Researcher: How does a small helical binder hold a surface where greasy side chains lie among charged ones and exposed backbone? It has to cover the hydrocarbon without leaving polar groups stranded. That is the problem posed by this site on a Toprim domain-containing protein from Sphaeropleales.

The target sequence is: MVFSCLPWQQQQPGSEAGLPTLDSIVLVEGDQDQRAVARAVNAPVYVCDGTRVLKEHVKPELAMLQQLGRPLVVLTDPDERGRELRLHLEAAMGPLLHAFVPEPAAAALVDGPVHGVGNRGIEHVVPVGVQQALKGARLSFAADRQVWGMERLRELRLANAYDDADGVVHGPGGAADRRRQLCALLGLGRCSGAQLLTALNRFFDEETVMAALAQLATA

The starting minibinder, 93 residues long, is: NKKLKSFWKILKIFVRVLIKFAKSIKNISKEEKKLFKEMKKLIKKGGSGDPDAIKKLMKILKKFFKISGNPSFDSFKELFKKIQKEYKEIQKQ

In silico complex, binder last:
Amino acid sequence: MVFSCLPWQQQQPGSEAGLPTLDSIVLVEGDQDQRAVARAVNAPVYVCDGTRVLKEHVKPELAMLQQLGRPLVVLTDPDERGRELRLHLEAAMGPLLHAFVPEPAAAALVDGPVHGVGNRGIEHVVPVGVQQALKGARLSFAADRQVWGMERLRELRLANAYDDADGVVHGPGGAADRRRQLCALLGLGRCSGAQLLTALNRFFDEETVMAALAQLATA
Amino acid sequence: NKKLKSFWKILKIFVRVLIKFAKSIKNISKEEKKLFKEMKKLIKKGGSGDPDAIKKLMKILKKFFKISGNPSFDSFKELFKKIQKEYKEIQKQ
Repeated sequence: MVFSCLPWQQQQPGSEAGLPTLDSIVLVEGDQDQRAVARAVNAPVYVCDGTRVLKEHVKPELAMLQQLGRPLVVLTDPDERGRELRLHLEAAMGPLLHAFVPEPAAAALVDGPVHGVGNRGIEHVVPVGVQQALKGARLSFAADRQVWGMERLRELRLANAYDDADGVVHGPGGAADRRRQLCALLGLGRCSGAQLLTALNRFFDEETVMAALAQLATA
Repeated sequence: NKKLKSFWKILKIFVRVLIKFAKSIKNISKEEKKLFKEMKKLIKKGGSGDPDAIKKLMKILKKFFKISGNPSFDSFKELFKKIQKEYKEIQKQ
């Protein structure tokens, strides 16, 4: 079960020097993300600085990171920029471990980010939430994996059906709302149908996705 | 000479990654910070494949890994051993 052990419910009691040690190098977007990781674990952090990682002169630095012989774990904000960074790092470095911070399904239906509530940046995640995301990190799949297609997303009501374009009655909850909820449970942030399709094929085994969908049926 | 130019590029990349990595380390001593400043200066000033710049930078790196007790740098220390082997091979020429 992707969400069987919620990070916030398992906070460690007032430990001062007892942060867990992670044998990984954590790749993050920016300095604020680095600080969030530092509050949660003892682990080295490499800050990608967004678009800087796309530049040709940075590729040798990424190759050097791979030579250090420690697992590399990507942790980004659950938004379009974060997802783009994950894909760009994969293009430069090959398969990487990816950590995601899930959110409650109900939070996905609140319009826009709200200060304090619905704020999706990892800088606002409590330390135990970051710990659980990093412990649950999993290796990405091959870029050509196609377990998921747009037809399957439509069958699961995660993408607009052809009938929506013709003004036909929408199913319960609508595809956009169901997609928002699934993406929250998977820690992806808001995705188009195409963005969700990419993420499902790249980052999640089928069991994980189906378990998250089952949560939507019971909530 | 081509080998020295290529080696210099590798060494600069190693130092840049090491310094960037060090920003995430909380307990960096004043001596370690001083060595990082010297490394930065050398990689900015050094000409491509300059044997003297390479020699100086290798000495500074060796000193850094000798004085650093921080286990966060252990993987860099292991990689540096491989870089030292390559340097010795180039010096045989």

Modeller: Every structure and effect here comes from computation, with nothing measured by experiment. The starting design is our initial baseline. Its first helix lies across target Pro60, Glu61 and Met64 and extends to Pro44, Val45 and Tyr46. Its fourth helix meets target Met64, Gln67, Leu68 and Arg70.

Researcher: What happens when the binder's first helix receives p.Ile13Arg and p.Phe21Trp?

Modeller: The pair is computed to be strongly unfavorable. In the baseline, Ile13 rests against target Pro60, Glu61 and Met64, and Phe21 against target Ile25 and Pro44. The variant cannot be placed reliably. A charge beside nonpolar surface or an oversized ring could be responsible, but their effects cannot be separated.

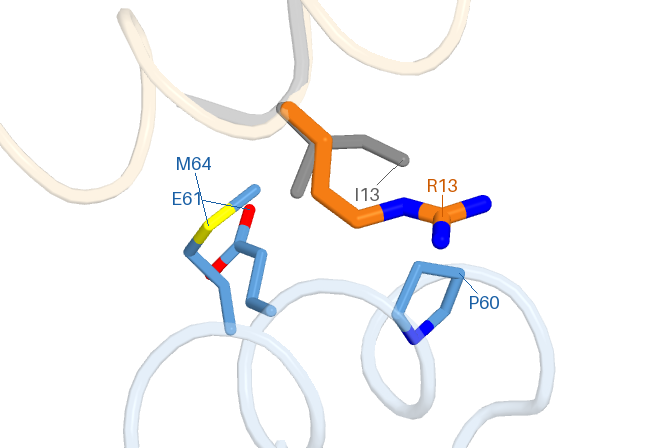
Close-up of p.Ile13Arg laid onto the baseline pose, with the old side chain in gray, the new one in orange, and target Pro60, Glu61 and Met64 in blue. Dashes in these pictures mark polar contacts in a single prediction; the text goes by what most predictions agree on, which may be fewer bonds.

Researcher: What about p.Ile10Trp and p.Ile13Met in the first helix, with p.Ser75Tyr and p.Phe76Ile in the fourth?

Modeller: This variant is predicted to bind more weakly. Binder Ile10 only grazes target Met64, while Ser75 lies against target Leu68 and Arg70, and Phe76 against Leu68. The new side chains add bulk overall and may crowd the interface, though without a dependable model of the complex that is a guess.

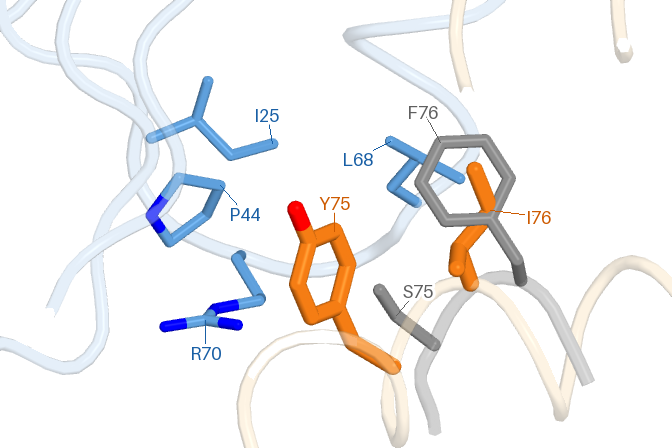
Close-up of p.Ser75Tyr and p.Phe76Ile with target Ile25, Pro44, Leu68 and Arg70.

Researcher: And p.Pro71Ser, in the fourth helix?

Modeller: It is computed to be about neutral. Neither proline nor serine makes a lasting contact with the target, which probably explains the indifference. The baseline keeps Pro71.

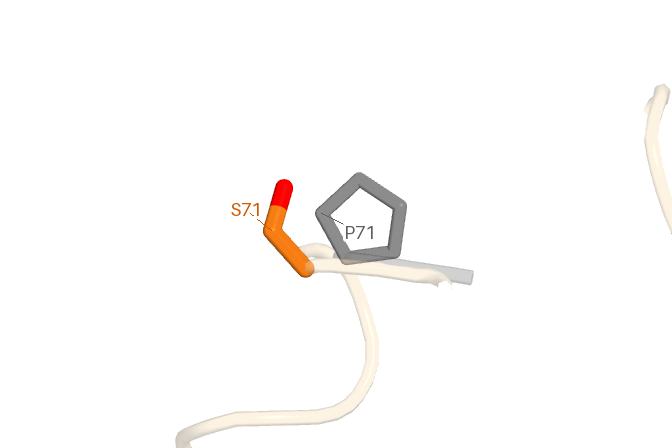
Close-up of p.Pro71Ser, with no target residue near enough to be drawn.

Researcher: Suppose the first helix takes p.Ile13Val, p.Phe14Asp, p.Val17His and p.Lys20Ile.

Modeller: Predicted binding is much weaker. Binder Ile13, Phe14 and Val17 normally gather around target Met64, and Lys20 leans on target Tyr46. The variant has no trustworthy placement. Aspartate and histidine bring polar groups to a greasy patch, where shedding their water is likely to be costly, but no one substitution can be singled out.

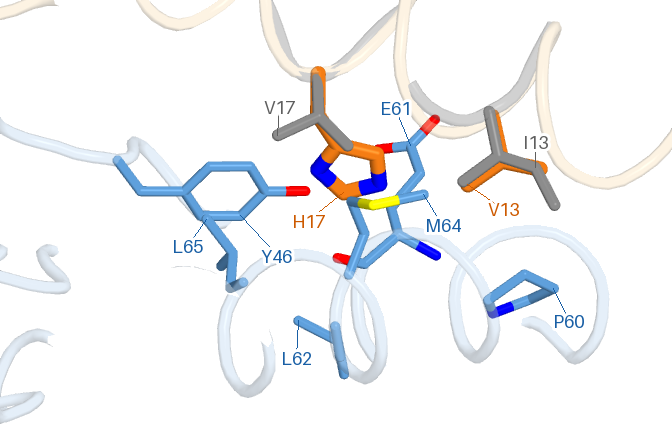
Close-up of p.Val17His and p.Ile13Val laid onto the baseline pose, with target residues including Tyr46, Pro60, Glu61 and Met64.

Researcher: How does p.Lys20Gly fare with p.Leu79Trp?

Modeller: The combination is computed to be very unfavorable, and its position on the target is uncertain. Glycine removes the side chain that meets target Tyr46 and tends to destabilize a helix. Tryptophan may be too large where binder Leu79 fits against target Met64 and Gln67. Either could contribute.

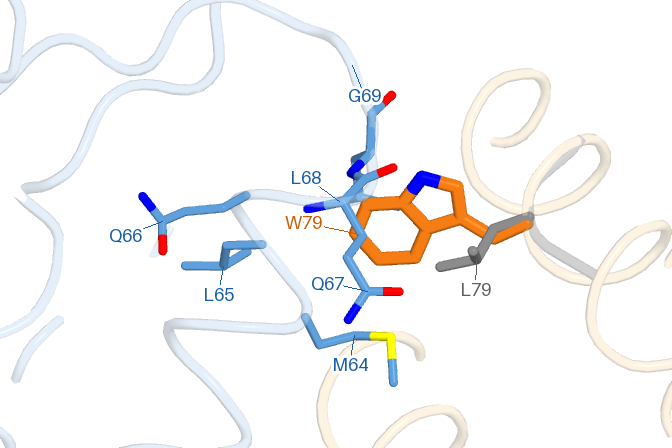
Close-up of p.Leu79Trp laid onto the baseline pose, with target residues including Met64, Gln67 and Leu68.

Researcher: What does p.Phe76Arg do alone?

Modeller: Weaker binding is predicted. Binder Phe76 covers target Leu68, whereas the arginine variant settles into no clear arrangement. I infer that a charged group is a poor partner for leucine, particularly with the target's positive Arg70 nearby.

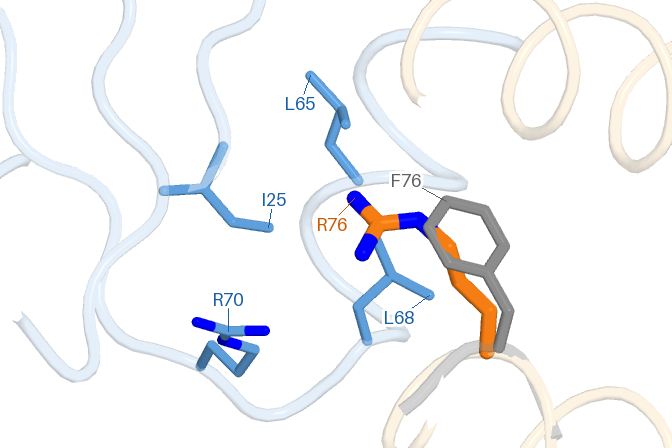
Close-up of p.Phe76Arg laid onto the baseline pose, with target Ile25, Leu65, Leu68 and Arg70.

Researcher: Take p.Phe21Trp again, now with p.Leu79Gln.

Modeller: That is computed to be unfavorable, and the new contacts cannot be read with confidence. Glutamine puts a polar amide where binder Leu79 meets target Met64, and tryptophan enlarges the ring facing target Ile25 and Pro44. Both Trp21 variants lose ground, but each carries another substitution, so tryptophan is only a suspect.

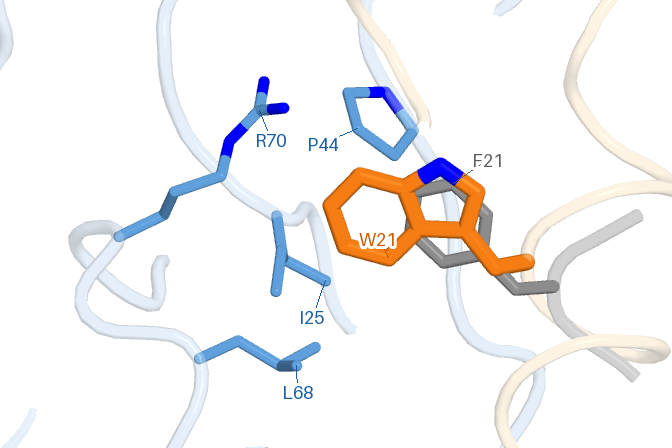
Close-up of p.Phe21Trp with target Ile25, Pro44, Leu68 and Arg70.

Researcher: What about adding a hydroxyl with p.Phe76Tyr?

Modeller: The variant is predicted to bind far more weakly. The baseline's contact with target Leu68 gives way to an unresolved arrangement. The hydroxyl lengthens the ring and needs a hydrogen-bond partner, so this spot may lack the room, the partner or both.

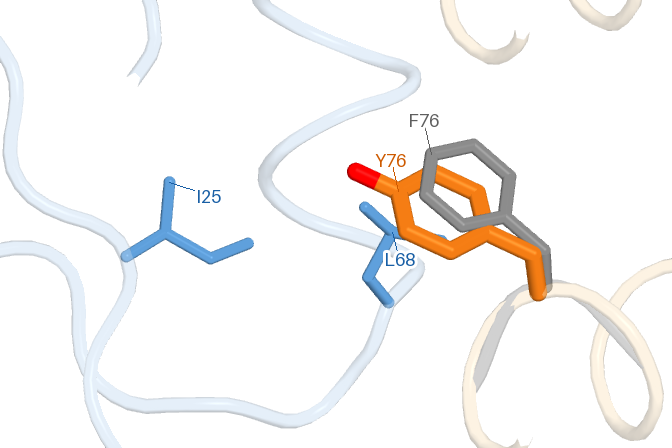
Close-up of p.Phe76Tyr laid onto the baseline pose, with target Ile25 and Leu68.

Researcher: Consider p.Ile10Val, p.Ile13Met, p.Arg16Lys and p.Val17Phe together.

Modeller: Predicted binding is essentially unchanged. Binder Phe17 keeps valine's contacts with target Glu61 and Met64 and adds Tyr46, Leu65 and Leu68, while binder Phe21 gains Tyr46 and Leu65. However, Met13 loses target Glu61, and Lys16 gives up arginine's faint contact with it. Val10 still skims target Met64. Gains and losses may cancel, and the baseline stands.

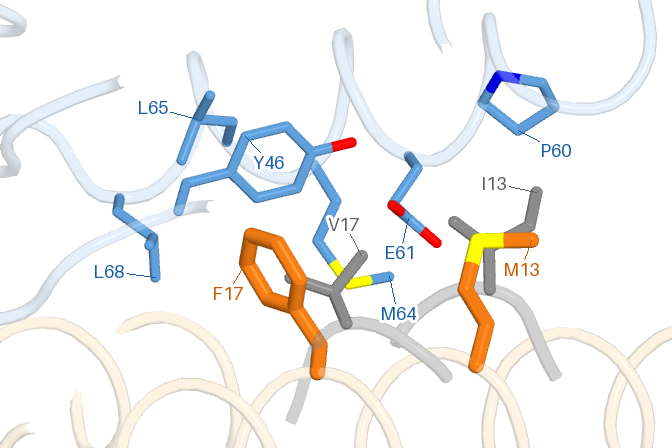
Close-up of p.Val17Phe and p.Ile13Met with target Tyr46, Pro60, Glu61, Met64, Leu65 and Leu68.

Researcher: And p.Ile10Gln with p.Val17Ile?

Modeller: This pair is predicted to bind more tightly. Binder Gln10 remains at the fringe of target Met64. Ile17, one carbon larger than valine, retains target Glu61 and Met64 and also reaches Leu65. That added nonpolar contact is a plausible cause, although the pair is not separated. Both substitutions enter the baseline.

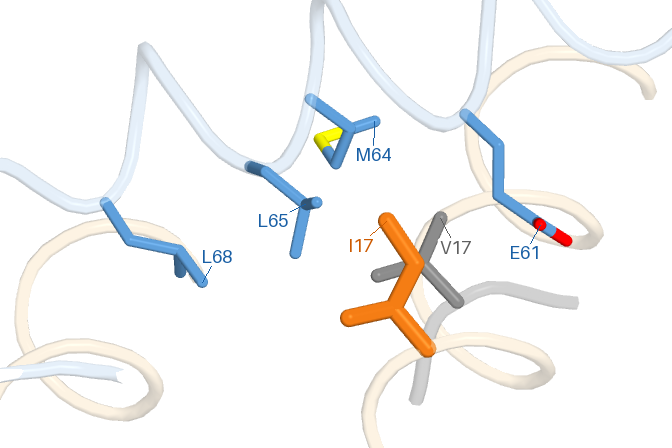
Close-up of p.Val17Ile with target Glu61, Met64, Leu65 and Leu68.

Researcher: What does p.Ser72Gln do in the fourth helix?

Modeller: It is computed to be strongly favorable. Binder Ser72 hydrogen-bonds to target Arg70 through its backbone. Glutamine keeps that bond and adds side-chain bonds to Arg70 and to the backbone of target Leu22 and Asn42. Its longer reach and an amide that both donates and accepts seem to suit these loops.

Elsewhere, binder Ile25 meets target Pro44, and binder Lys26 bonds to target Asn42 and the backbone of Ala38, while Lys20 leaves target Tyr46. Gln72 joins the baseline.

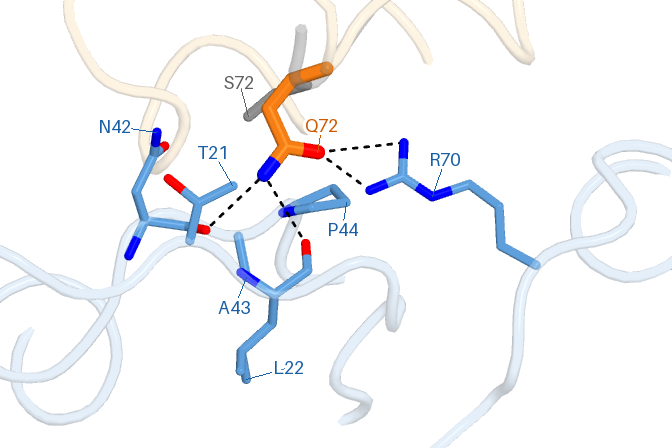
Close-up of p.Ser72Gln with target Thr21, Leu22, Asn42, Ala43, Pro44 and Arg70.

Researcher: What about p.Lys26Ala, in the loop after the first helix?

Modeller: The computed effect is negligible. Alanine loses the hydrogen bond to the backbone of target Ala38, but still touches target Asn42 and bonds to it through its own backbone. The lysine's bond therefore appears to be worth little, perhaps because water competes for it. Lys26 stays.

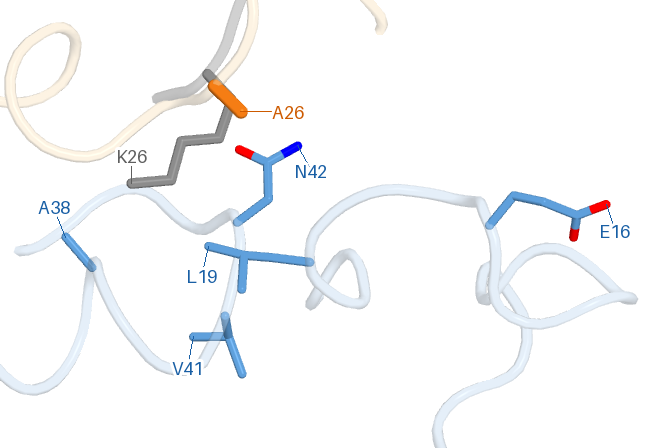
Close-up of p.Lys26Ala with target Glu16, Leu19, Ala38, Val41 and Asn42.

Researcher: How does p.Phe76Trp compare with the baseline?

Modeller: Much weaker binding is predicted. Tryptophan still contacts target Leu68, while binder Leu79 loses target Gln67. That modest difference hardly explains so large a drop. Together with the tyrosine and arginine results, it suggests that position 76 dislikes longer side chains bearing polar groups.

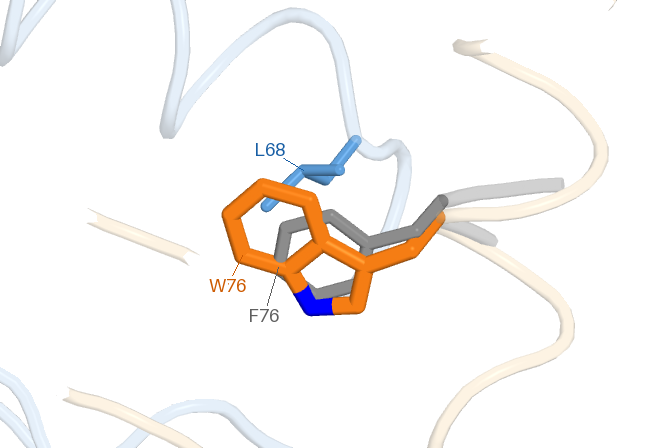
Close-up of p.Phe76Trp with target Leu68.

Researcher: What follows from p.Ile13Thr, p.Lys20His, p.Ile25Thr and p.Phe76Leu?

Modeller: The set is computed to be favorable. Binder Lys20 sits near target Arg52, a like charge. Histidine, usually neutral, likely eases that repulsion, and it nestles against target Tyr46 and Val47, hydrogen-bonding to the Val47 backbone. Thr13 preserves isoleucine's contacts, and the compact Leu76 still covers target Leu68.

Binder Thr25 lets go of target Pro44, Lys26 of Asn42, and Phe21 of Tyr46. In exchange, binder Arg16 engages target Glu61, Phe21 reaches Leu68, and Gln72 meets Ala43. The credit belongs to the whole set, which is carried into the baseline.

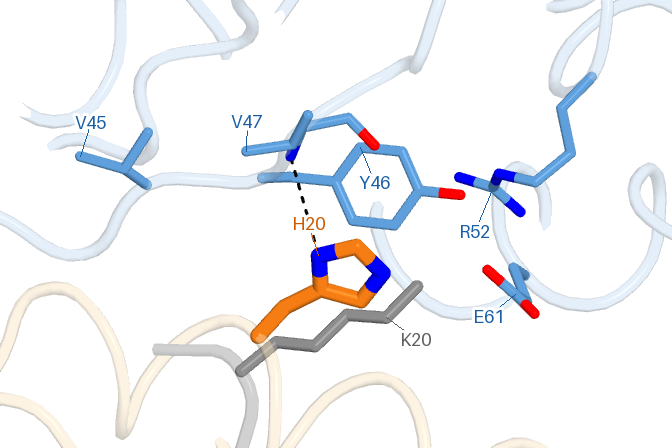
Close-up of p.Lys20His with target Val45, Tyr46, Val47, Arg52 and Glu61.

Researcher: And p.Lys9Phe, p.Ile17Val, p.His20Lys and p.Gln93Ser?

Modeller: The variant is predicted to bind about as tightly as the baseline. Binder Phe9 gains a contact with target Pro60. Lys20 keeps the bond to the target's Val47 backbone, hydrogen-bonds to Tyr46 and forms salt bridges with Asp49 and Glu61, so lysine can also be accommodated here. Val17, however, loses target Met64 and Leu65, possibly offsetting those gains. Position 93 stays clear of the target, and none of these substitutions is kept.

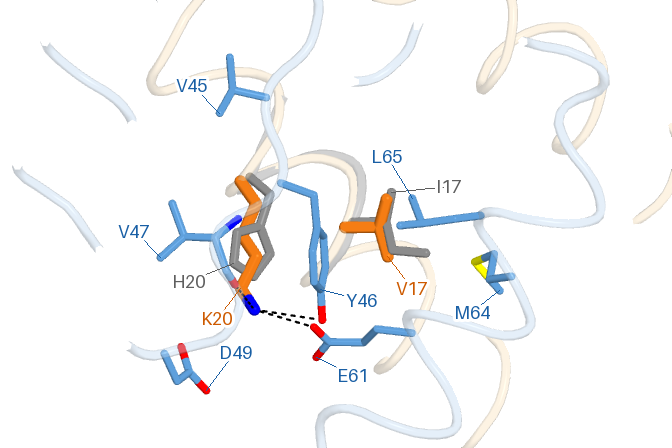
Close-up of p.His20Lys and p.Ile17Val with target residues including Tyr46, Val47, Asp49, Glu61, Met64 and Leu65.

Researcher: Which design is best overall?

Modeller: The one carrying p.Ile10Gln, p.Ile13Thr, p.Val17Ile, p.Lys20His, p.Ile25Thr, p.Ser72Gln and p.Phe76Leu. It is predicted to bind far more tightly than the start, with a confidently modelled interface.

Its sequence is: NKKLKSFWKQLKTFVRILIHFAKSTKNISKEEKKLFKEMKKLIKKGGSGDPDAIKKLMKILKKFFKISGNPQFDSLKELFKKIQKEYKEIQKQ

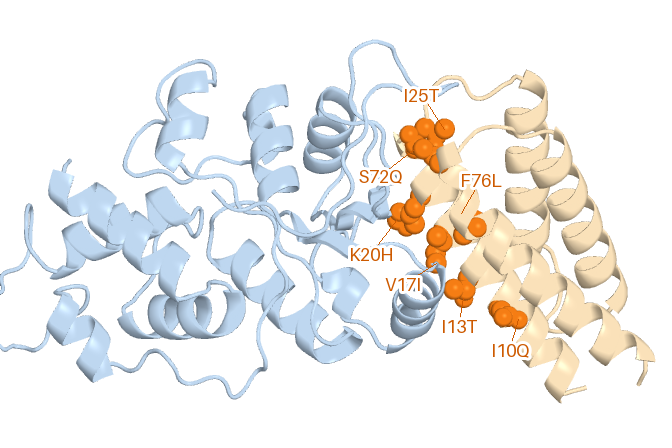
The whole final complex, with the target in pale blue, the binder in pale orange, and side chains that differ from the start as orange spheres.

Researcher: What does this target want from a binder?

Modeller: The predictions favor a closely fitted nonpolar center. Binder Phe14, Ile17, Phe21, Leu76 and Leu79 together cover target Met64, Leu65 and Leu68, with Phe21 extending to target Ile25 and Pro44. Position 13 accepts an uncharged side chain such as threonine or isoleucine.

Around that center, they favor polar groups that find partners. Histidine or lysine at 20 and serine at 24 bond to the target's exposed backbone, and binder Glu78 pairs with target Arg70. Glutamine at 72 has the clearest individual support, although its hydrogen bonds are not evident in the final model, where it rests against target Ala43.

The predictions argue against arginine, tyrosine or tryptophan at 76. Less certainly, since these changes come in groups, they discourage charge at 13 or 14, tryptophan at 21, and bulky or polar replacements at 79.